Biochemist: The target is a bacterial Nudix hydrolase domain, from a family that typically hydrolyses nucleoside diphosphates linked to other groups. Its sequence: MTPRVSCVFVCHDGGGEILLAKRSVRARDEPGTWDTGAGALEFGETFEQAVTREVGEEYGTAAHAIELLGVRNVLRPGSHWVALVFSVRVERAAVVNGEPHKFDELGWFRLDALPHPLHSQLPASLALLSRPAQG
Biochemist: The binder is a nanobody, a single antibody domain with three variable loops, CDR1 to CDR3. The starting sequence: EVQLVESGGGTVQPGGSLRLSCEVSGTGLEILKMGWDRQAPGKQRELVATIRSNGEIKYADSVKGRFAISRDKDKNTVYLEMNNLKPEDTAVYYCDVQHKRLGSTIFRNSWGQGTQVTVSS

Computed backbone of the complex, before any changes:
Amino acid sequence: MTPRVSCVFVCHDGGGEILLAKRSVRARDEPGTWDTGAGALEFGETFEQAVTREVGEEYGTAAHAIELLGVRNVLRPGSHWVALVFSVRVERAAVVNGEPHKFDELGWFRLDALPHPLHSQLPASLALLSRPAQG
Amino acid sequence: EVQLVESGGGTVQPGGSLRLSCEVSGTGLEILKMGWDRQAPGKQRELVATIRSNGEIKYADSVKGRFAISRDKDKNTVYLEMNNLKPEDTAVYYCDVQHKRLGSTIFRNSWGQGTQVTVSS
Repeated sequence: MTPRVSCVFVCHDGGGEILLAKRSVRARDEPGTWDTGAGALEFGETFEQAVTREVGEEYGTAAHAIELLGVRNVLRPGSHWVALVFSVRVERAAVVNGEPHKFDELGWFRLDALPHPLHSQLPASLALLSRPAQG
Repeated sequence: EVQLVESGGGTVQPGGSLRLSCEVSGTGLEILKMGWDRQAPGKQRELVATIRSNGEIKYADSVKGRFAISRDKDKNTVYLEMNNLKPEDTAVYYCDVQHKRLGSTIFRNSWGQGTQVTVSS
């Protein structure tokens, strides 16, 4: 059994709000919680290719200014993910729910006014937006 | 709230045609995207076709060239013209609408109850 690689993308509008999606009530894990988008890195993809593909699939829009924020090694019973977490700029007006069977709602939120409940991994991903030792 | 009224399903022979329609209503409603999903027995629901409020259209590869989606803005009605139907098109077809209330930053999807399309020889 091999660790899998996930590309997690924190999409933002450049104006202080991030895009979150409410996981379907039918989700196999953590239904009804708010999270970023994510998808598995596929064989032969660069990170930019994977993020661009997944943002297009999930949010129906182009991805800009893709920046790696950090890497998380996520071990849970029965799964092992290496999560690459990216900041991604998207055009707010171009966003749609591209996967309405996976997400019940989408929304724009300020970091100090997040919706509830949050996916268990979301706080750790968002913590990477705060860079240590910024000087 | 949002109400969706679907019509146009039925049974046809291979090579036949059907036209689905879905009328969407609700007060204070902004529609961002309309479309059709389908679910065959034992399969996952899949996107068939969408039309965004800006006019952009997408189709699943399996239906390109055979299906055509269109919209009547005056009635908030979306149509799916299905031509050259094949047995693999047999499924329940759901109207799929992405919407928000005016002034909201949260948007959500609503689906119709579905209409059966059966393609049998």
Biochemist: Which surface are we discussing, and what do we know about it?

Structural biologist: The surface centres on a target loop running from Val95 to His101 and the neighbouring strand from Asp104 to Trp108. Gly60, Ala94 and a few arginines lie around them. It offers small hydrophobic patches, exposed backbone and one useful acid, Glu105. Both the structures and the verdicts on binding here come from computation, not from a bench measurement. Residues are numbered straight along each chain, not by an antibody scheme. For the starting template, the model doesn't settle on a reliable placement, so early contacts can't be read.

Biochemist: Round 1 is I106V, in CDR3 of the binder. It trims one carbon from a branched hydrophobic side chain. What happens?

Structural biologist: I106V is expected to bind about as well as the template, so Ile106 stays. Neither version has a dependable placement, so the contacts can't say why. The swap is mild, though: both side chains are nonpolar and branched.

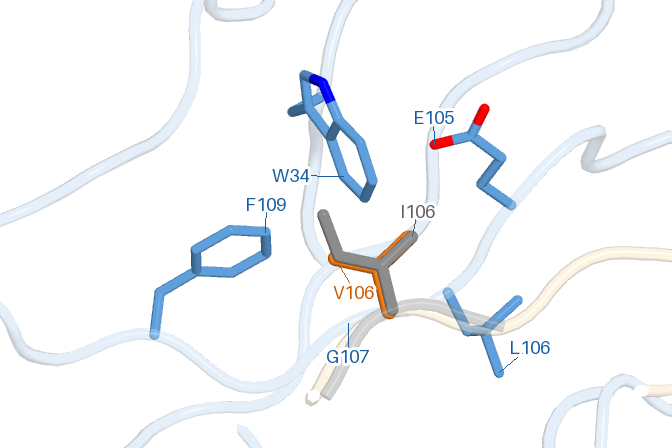
Close-up of I106V, with the old side chain in gray, the new one in orange and target residues including Glu105 and Leu106 in blue. Here and below, any dashes link polar atoms that lie close in one sampled model; only those that persist from model to model count as bonds in the text.

Biochemist: Round 2 is N109H, further along CDR3. A small polar amide gives way to a larger aromatic ring that is still polar. How does it fare?

Structural biologist: N109H leaves the prediction essentially level, and the template keeps Asn109. Again there is no reliable placement before or after, so I wouldn't attach a contact story to it.

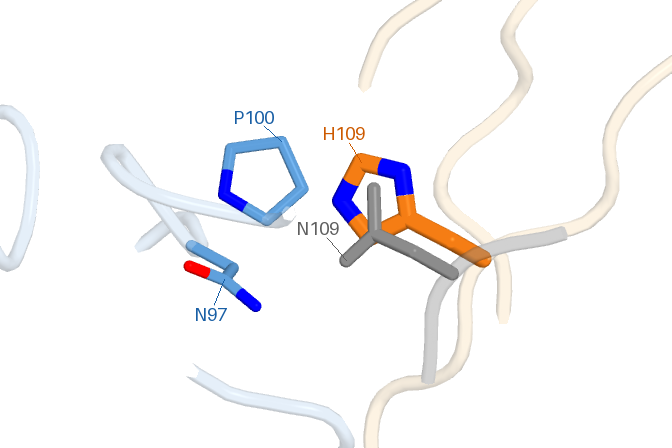
Close-up of N109H, with target residues Asn97 and Pro100.

Biochemist: Round 3 is D96W, at the start of CDR3. A small acid becomes a large aromatic. What is the verdict?

Structural biologist: D96W is expected to be a weaker binder, so Asp96 stays. The model gives no trustworthy contacts for either residue, and the cause remains open.

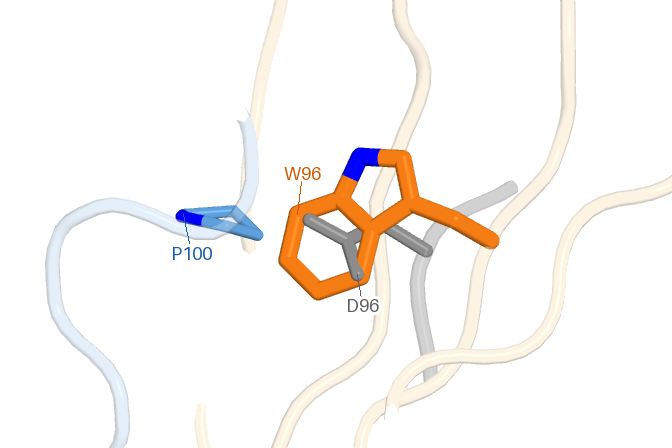
Close-up of D96W, with target residue Pro100.

Biochemist: Round 4 is D96R, at the same position. This one reverses the charge. Does it do any better?

Structural biologist: D96R is also predicted to bind less well than the template, and Asp96 remains. Tryptophan and arginine have little in common except being much bulkier than aspartate. Size may therefore matter here, but no contact is available to confirm it.

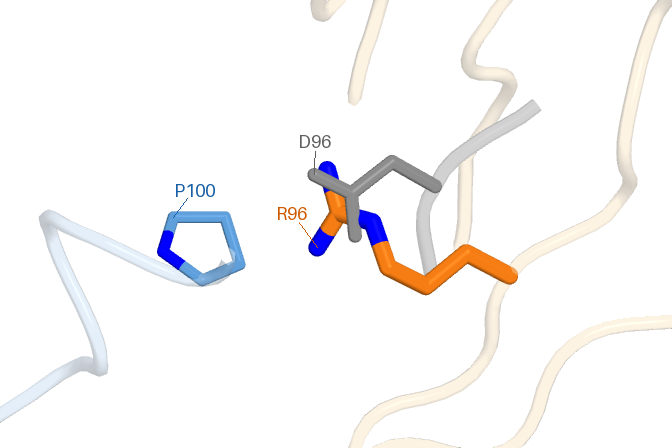
Close-up of D96R, with target residue Pro100.

Biochemist: Round 5 is L32I, in CDR1. The two side chains are isomers, equally greasy but branched at different points. Does that matter?

Structural biologist: L32I is expected to be a stronger binder, and it becomes the new template. Leu32 had no readable contacts; Ile32 only grazes the target's Val95 and Val96. Such light contact doesn't explain the gain by itself. What does change is that the model now places the binder well enough for us to discuss its contacts.

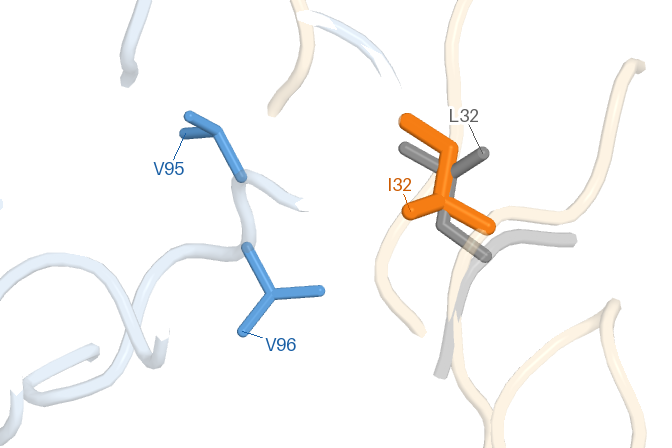
Close-up of L32I, with target residues Val95 and Val96.

Biochemist: Round 6 is R52K, in CDR2. The positive charge is kept, but the head group is smaller. What follows?

Structural biologist: With R52K, the modelled interface deteriorates, so Arg52 is kept. In the template, its side chain hydrogen-bonds to the backbone of the target's Gly60 and Ala94 and lies against Val96. With Lys52, the placement is no longer reliable. Since the charge is unchanged, arginine's larger hydrogen-bonding group may be what helps in this template.

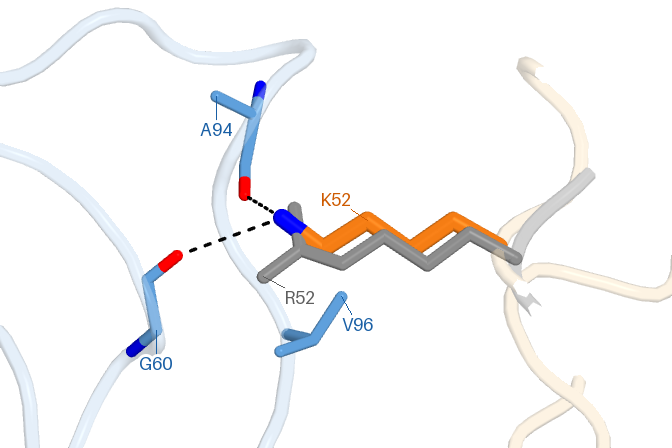
Close-up of R52K, with target residues Gly60, Ala94 and Val96.

Biochemist: Round 7 is R108T, in CDR3. A long, positively charged side chain becomes a short, neutral one. What is the effect?

Structural biologist: R108T is expected to be a much weaker binder, and Arg108 stays. Arg108 forms a salt bridge with the target's Glu105 and also rests against it. Threonine carries no charge, so it cannot replace that bridge, and the model loses its dependable placement.

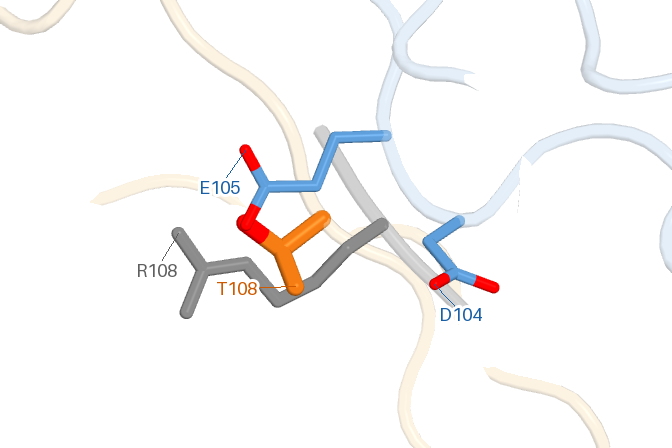
Close-up of R108T, with target residues Asp104 and Glu105.

Biochemist: Round 8 is R108G, which removes the side chain altogether. Same position, same template. And the result?

Structural biologist: The modelled interface deteriorates badly with R108G too, and Arg108 is retained. Glycine likewise has nothing to pair with Glu105. Two quite different neutral replacements fail in the predictions, which fits a real need for positive charge here, although lysine is untested.

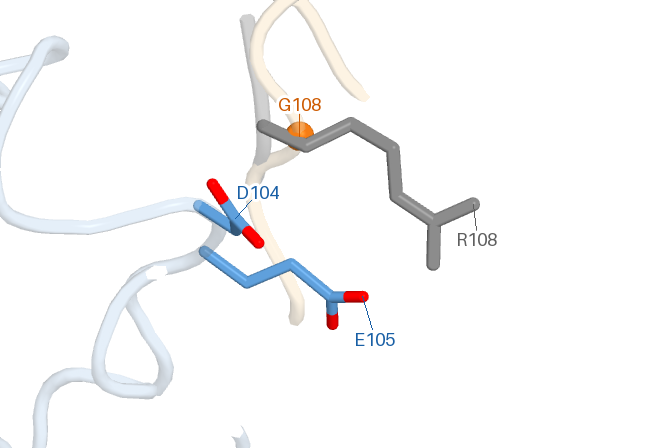
Close-up of R108G, with target residues Asp104 and Glu105.

Biochemist: Round 9 is N109V. We return to position 109, now on the template carrying Ile32. A polar amide becomes a compact hydrophobic side chain. How does it come out?

Structural biologist: N109V is predicted to bind more strongly, so Val109 joins the template. Asn109 already touched the target's Pro100. Val109 keeps that contact and adds a backbone-to-backbone hydrogen bond with Asp104. A contact elsewhere, between the binder's Arg45 and the target's His101, disappears. A nonpolar side chain probably suits the proline better than an amide does.

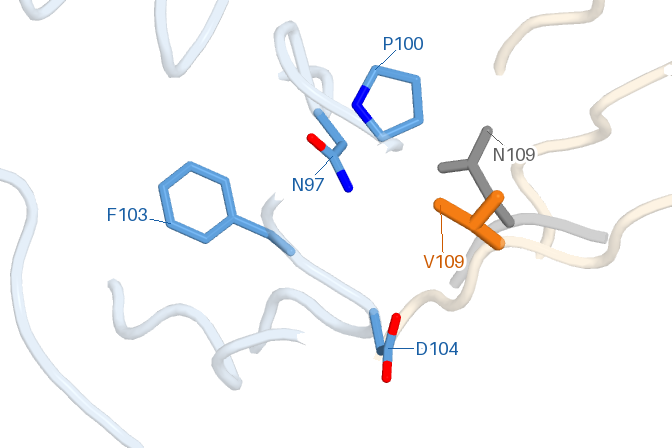
Close-up of N109V, with target residues Pro100 and Asp104.

Biochemist: Round 10 is R52K once more, on the template that now has Val109. Does the new background change the answer?

Structural biologist: R52K is still expected to be a weaker binder, and Arg52 stays. This time the placement holds. Lys52 keeps its hydrogen bond to the backbone of Gly60 and its contact with Val96, but the bond to the backbone of Ala94 is gone. That missing bond is a plausible reason for the drop.

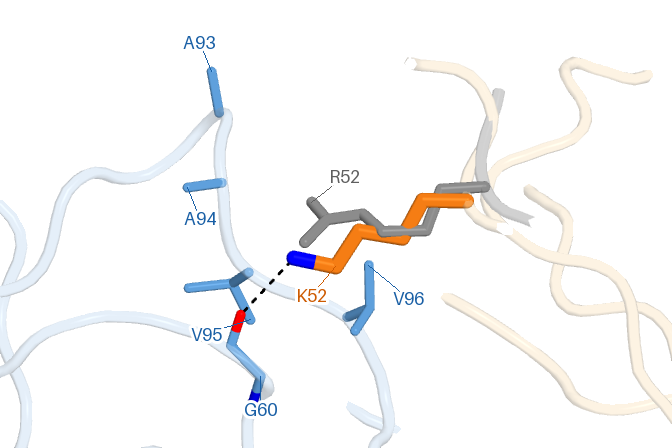
Close-up of R52K on the Val109 template, with target residues Gly60, Ala94 and Val96.

Biochemist: Round 11 is V109L. It stays hydrophobic but adds a carbon. Does position 109 accept it?

Structural biologist: V109L makes the modelled interface much worse, so Val109 remains. The contact with Pro100 and the backbone bond to Asp104 can no longer be counted on, because the model finds no reliable placement. Leucine is just as nonpolar as valine, so greasiness alone isn't enough; its extra length may be poorly tolerated.

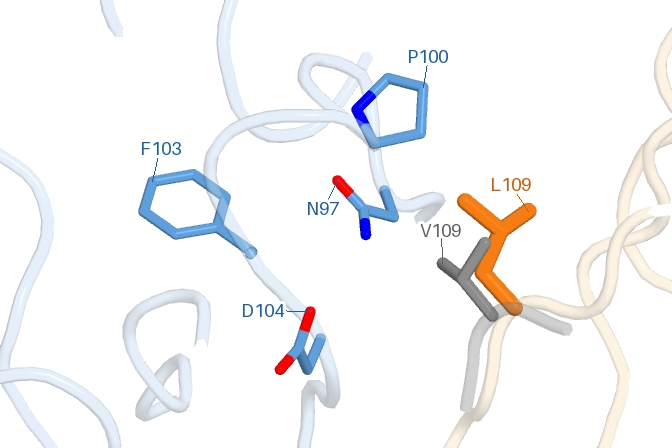
Close-up of V109L, with target residues Pro100 and Asp104.

Biochemist: Round 12 is V109H. Histidine was level with asparagine here in round 2. How does it compare with valine?

Structural biologist: Against the Val109 template, V109H is expected to be a far weaker binder, and valine stays. The same Pro100 and Asp104 contacts lose their dependable placement. Histidine is both larger and more polar than valine, so it departs from the compact, nonpolar character that seems to work here.

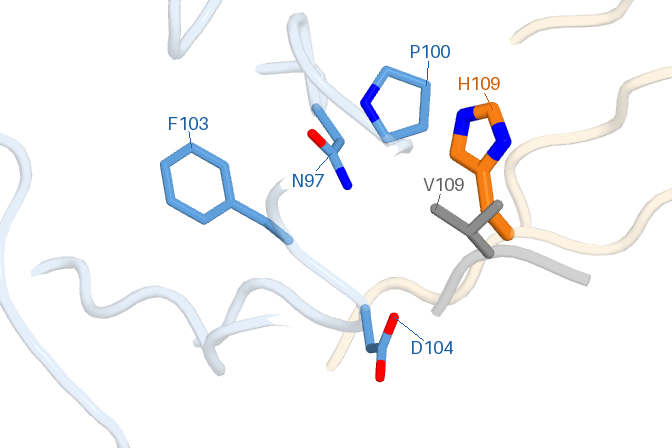
Close-up of V109H, with target residues Pro100 and Asp104.

Biochemist: Round 13 is I106F. Position 106 earlier saw a slightly smaller side chain; now it gets a flat aromatic ring. What does the model say?

Structural biologist: I106F is predicted to bind far less well, and Ile106 is kept. Ile106 rests against the target's Glu105, next to the partner of Arg108's salt bridge in the binder loop. Phe106 has no trustworthy placement. The larger ring may not fit where isoleucine does, which is at least compatible with the smaller valine having been neutral.

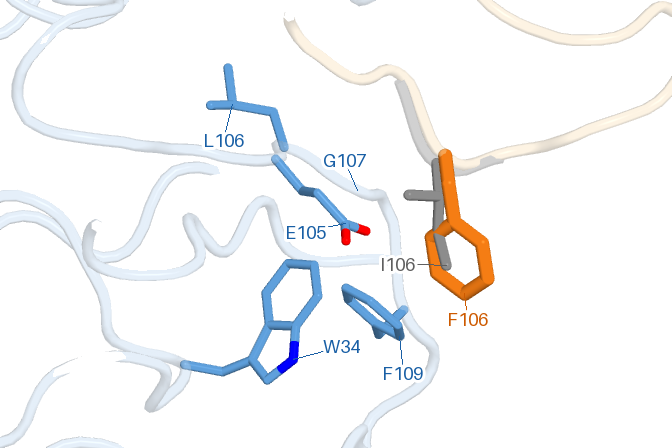
Close-up of I106F, with target residues Glu105 and Leu106.

Biochemist: Round 14 is F107Y, the next residue in CDR3. It adds a single hydroxyl to the ring. Is that noticed?

Structural biologist: F107Y comes out about equal to the template, so Phe107 stays. Both residues rest against the target's Leu106 and form a backbone-to-backbone hydrogen bond with it. The aromatic ring is preserved, and the added hydroxyl brings no recorded new contact.

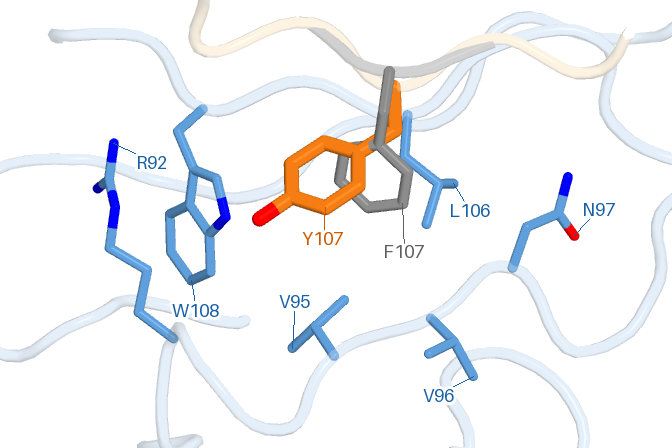
Close-up of F107Y, with target residues Val95, Val96 and Leu106.

Biochemist: Round 15 is Q98Y, near the start of CDR3. A flexible amide becomes a bulky aromatic with a hydroxyl. What is the outcome?

Structural biologist: Q98Y is expected to be a much weaker binder, and Gln98 remains. The glutamine side chain hydrogen-bonds to the backbone of the target's Asn97 and rests against that residue. With Tyr98, the model loses a reliable placement. Tyrosine can also hydrogen-bond, so its rigid bulk is the likelier problem.

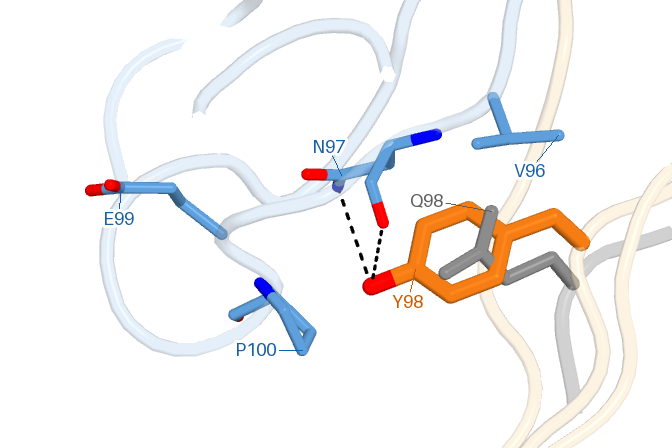
Close-up of Q98Y, with target residues Asn97 and Pro100.

Biochemist: Round 16 is K33A, in CDR1. A long, charged side chain is cut back to a methyl group. What does that do?

Structural biologist: With K33A, the modelled interface improves greatly, and Ala33 enters the template. Lys33 lay against the target's Val96 and hydrogen-bonded to the backbone of Asn97. Ala33 gives up that bond and only brushes Val96. Yet contacts appear elsewhere: the binder's Arg45 and Trp111 now rest against His101, and Asp96 against Pro100. Removing the long side chain may let the rest of the binder sit closer.

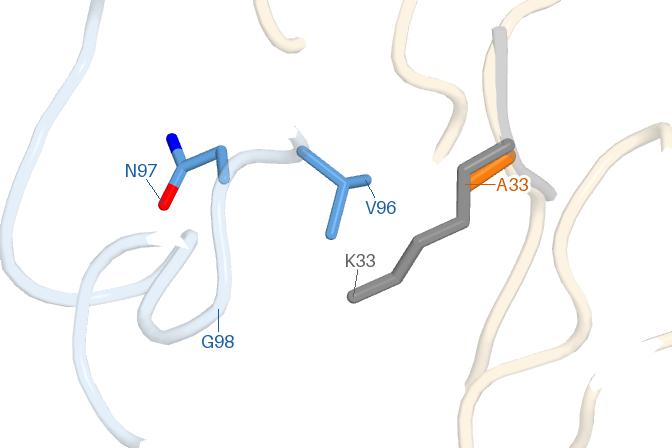
Close-up of K33A, with target residues Val96 and Asn97.

Biochemist: Round 17 is E30I, also in CDR1. An acid becomes a hydrophobic residue. Does it register?

Structural biologist: E30I is predicted to make no real difference, so Glu30 stays. Neither side chain has a lasting contact with the target, which fits the flat result.

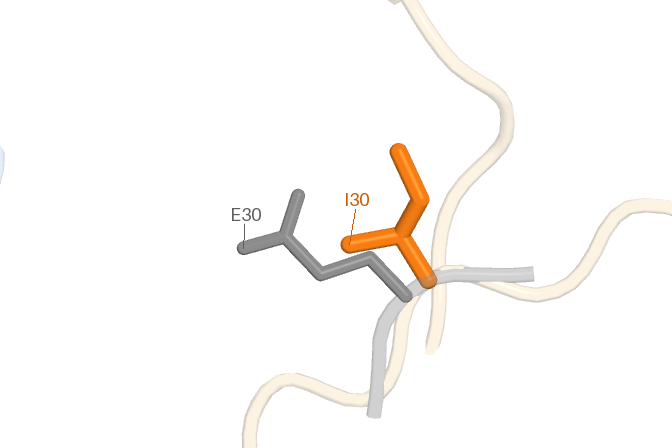
Close-up of E30I, with no target residue near enough to be drawn.

Biochemist: Round 18 is R52K, now tested with Ala33 in place. Does lysine behave as before?

Structural biologist: This time R52K is expected to match the template, and Arg52 stays. Lys52 keeps everything arginine has: the hydrogen bonds to the backbone of Gly60 and Ala94, and the contact with Val96. The penalty seen earlier therefore depends on the background.

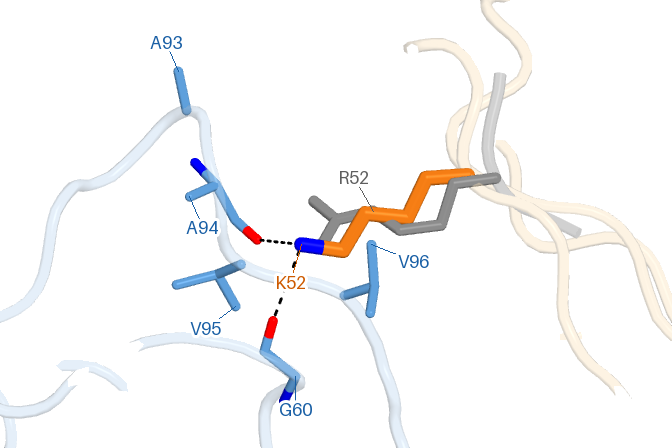
Close-up of R52K on the Ala33 template, with target residues Gly60, Ala94 and Val96.

Biochemist: So which design leads overall?

Structural biologist: The one carrying L32I, N109V and K33A. It is predicted to bind far more strongly than the starting design, and its modelled placement is now a confident one. Its sequence: EVQLVESGGGTVQPGGSLRLSCEVSGTGLEIIAMGWDRQAPGKQRELVATIRSNGEIKYADSVKGRFAISRDKDKNTVYLEMNNLKPEDTAVYYCDVQHKRLGSTIFRVSWGQGTQVTVSS

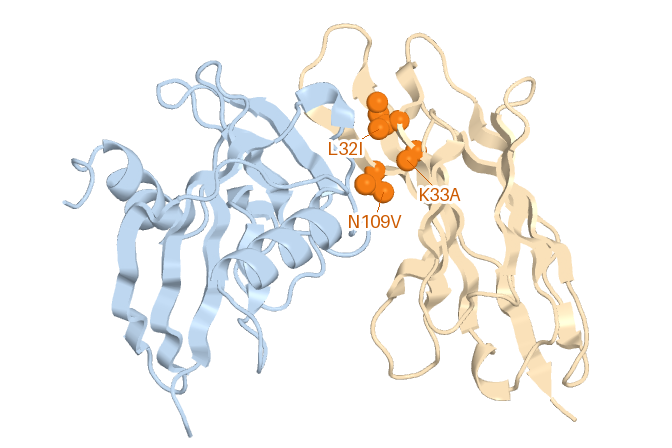
The whole complex, with the target in pale blue, the binder in pale orange and the changed side chains as orange spheres.

Biochemist: What, then, does this target want from a binder?

Structural biologist: Mostly a well-fitted CDR3, as far as the predictions go. At 108, they favor arginine to pair with Glu105; avoid neutral replacements. At 109, they favor compact, nonpolar valine against Pro100, over asparagine, leucine or histidine. At 106, keep a branched aliphatic and avoid phenylalanine. At 107, an aromatic ring serves, with or without the hydroxyl. At 98, keep glutamine for the Asn97 backbone, not tyrosine.

Asp96 is best left alone, since both bulky replacements look worse, though they were tried only before the placement was reliable. At 52, a positively charged side chain that reaches the backbone of Gly60 and Ala94 is favored: arginine is the safer choice, and lysine equals it only once Ala33 is present. In CDR1, the predictions favor isoleucine at 32 and a small alanine at 33, even at the cost of a hydrogen bond. The wider lesson is to judge a side chain by how the whole interface settles around it, not by its own contacts alone.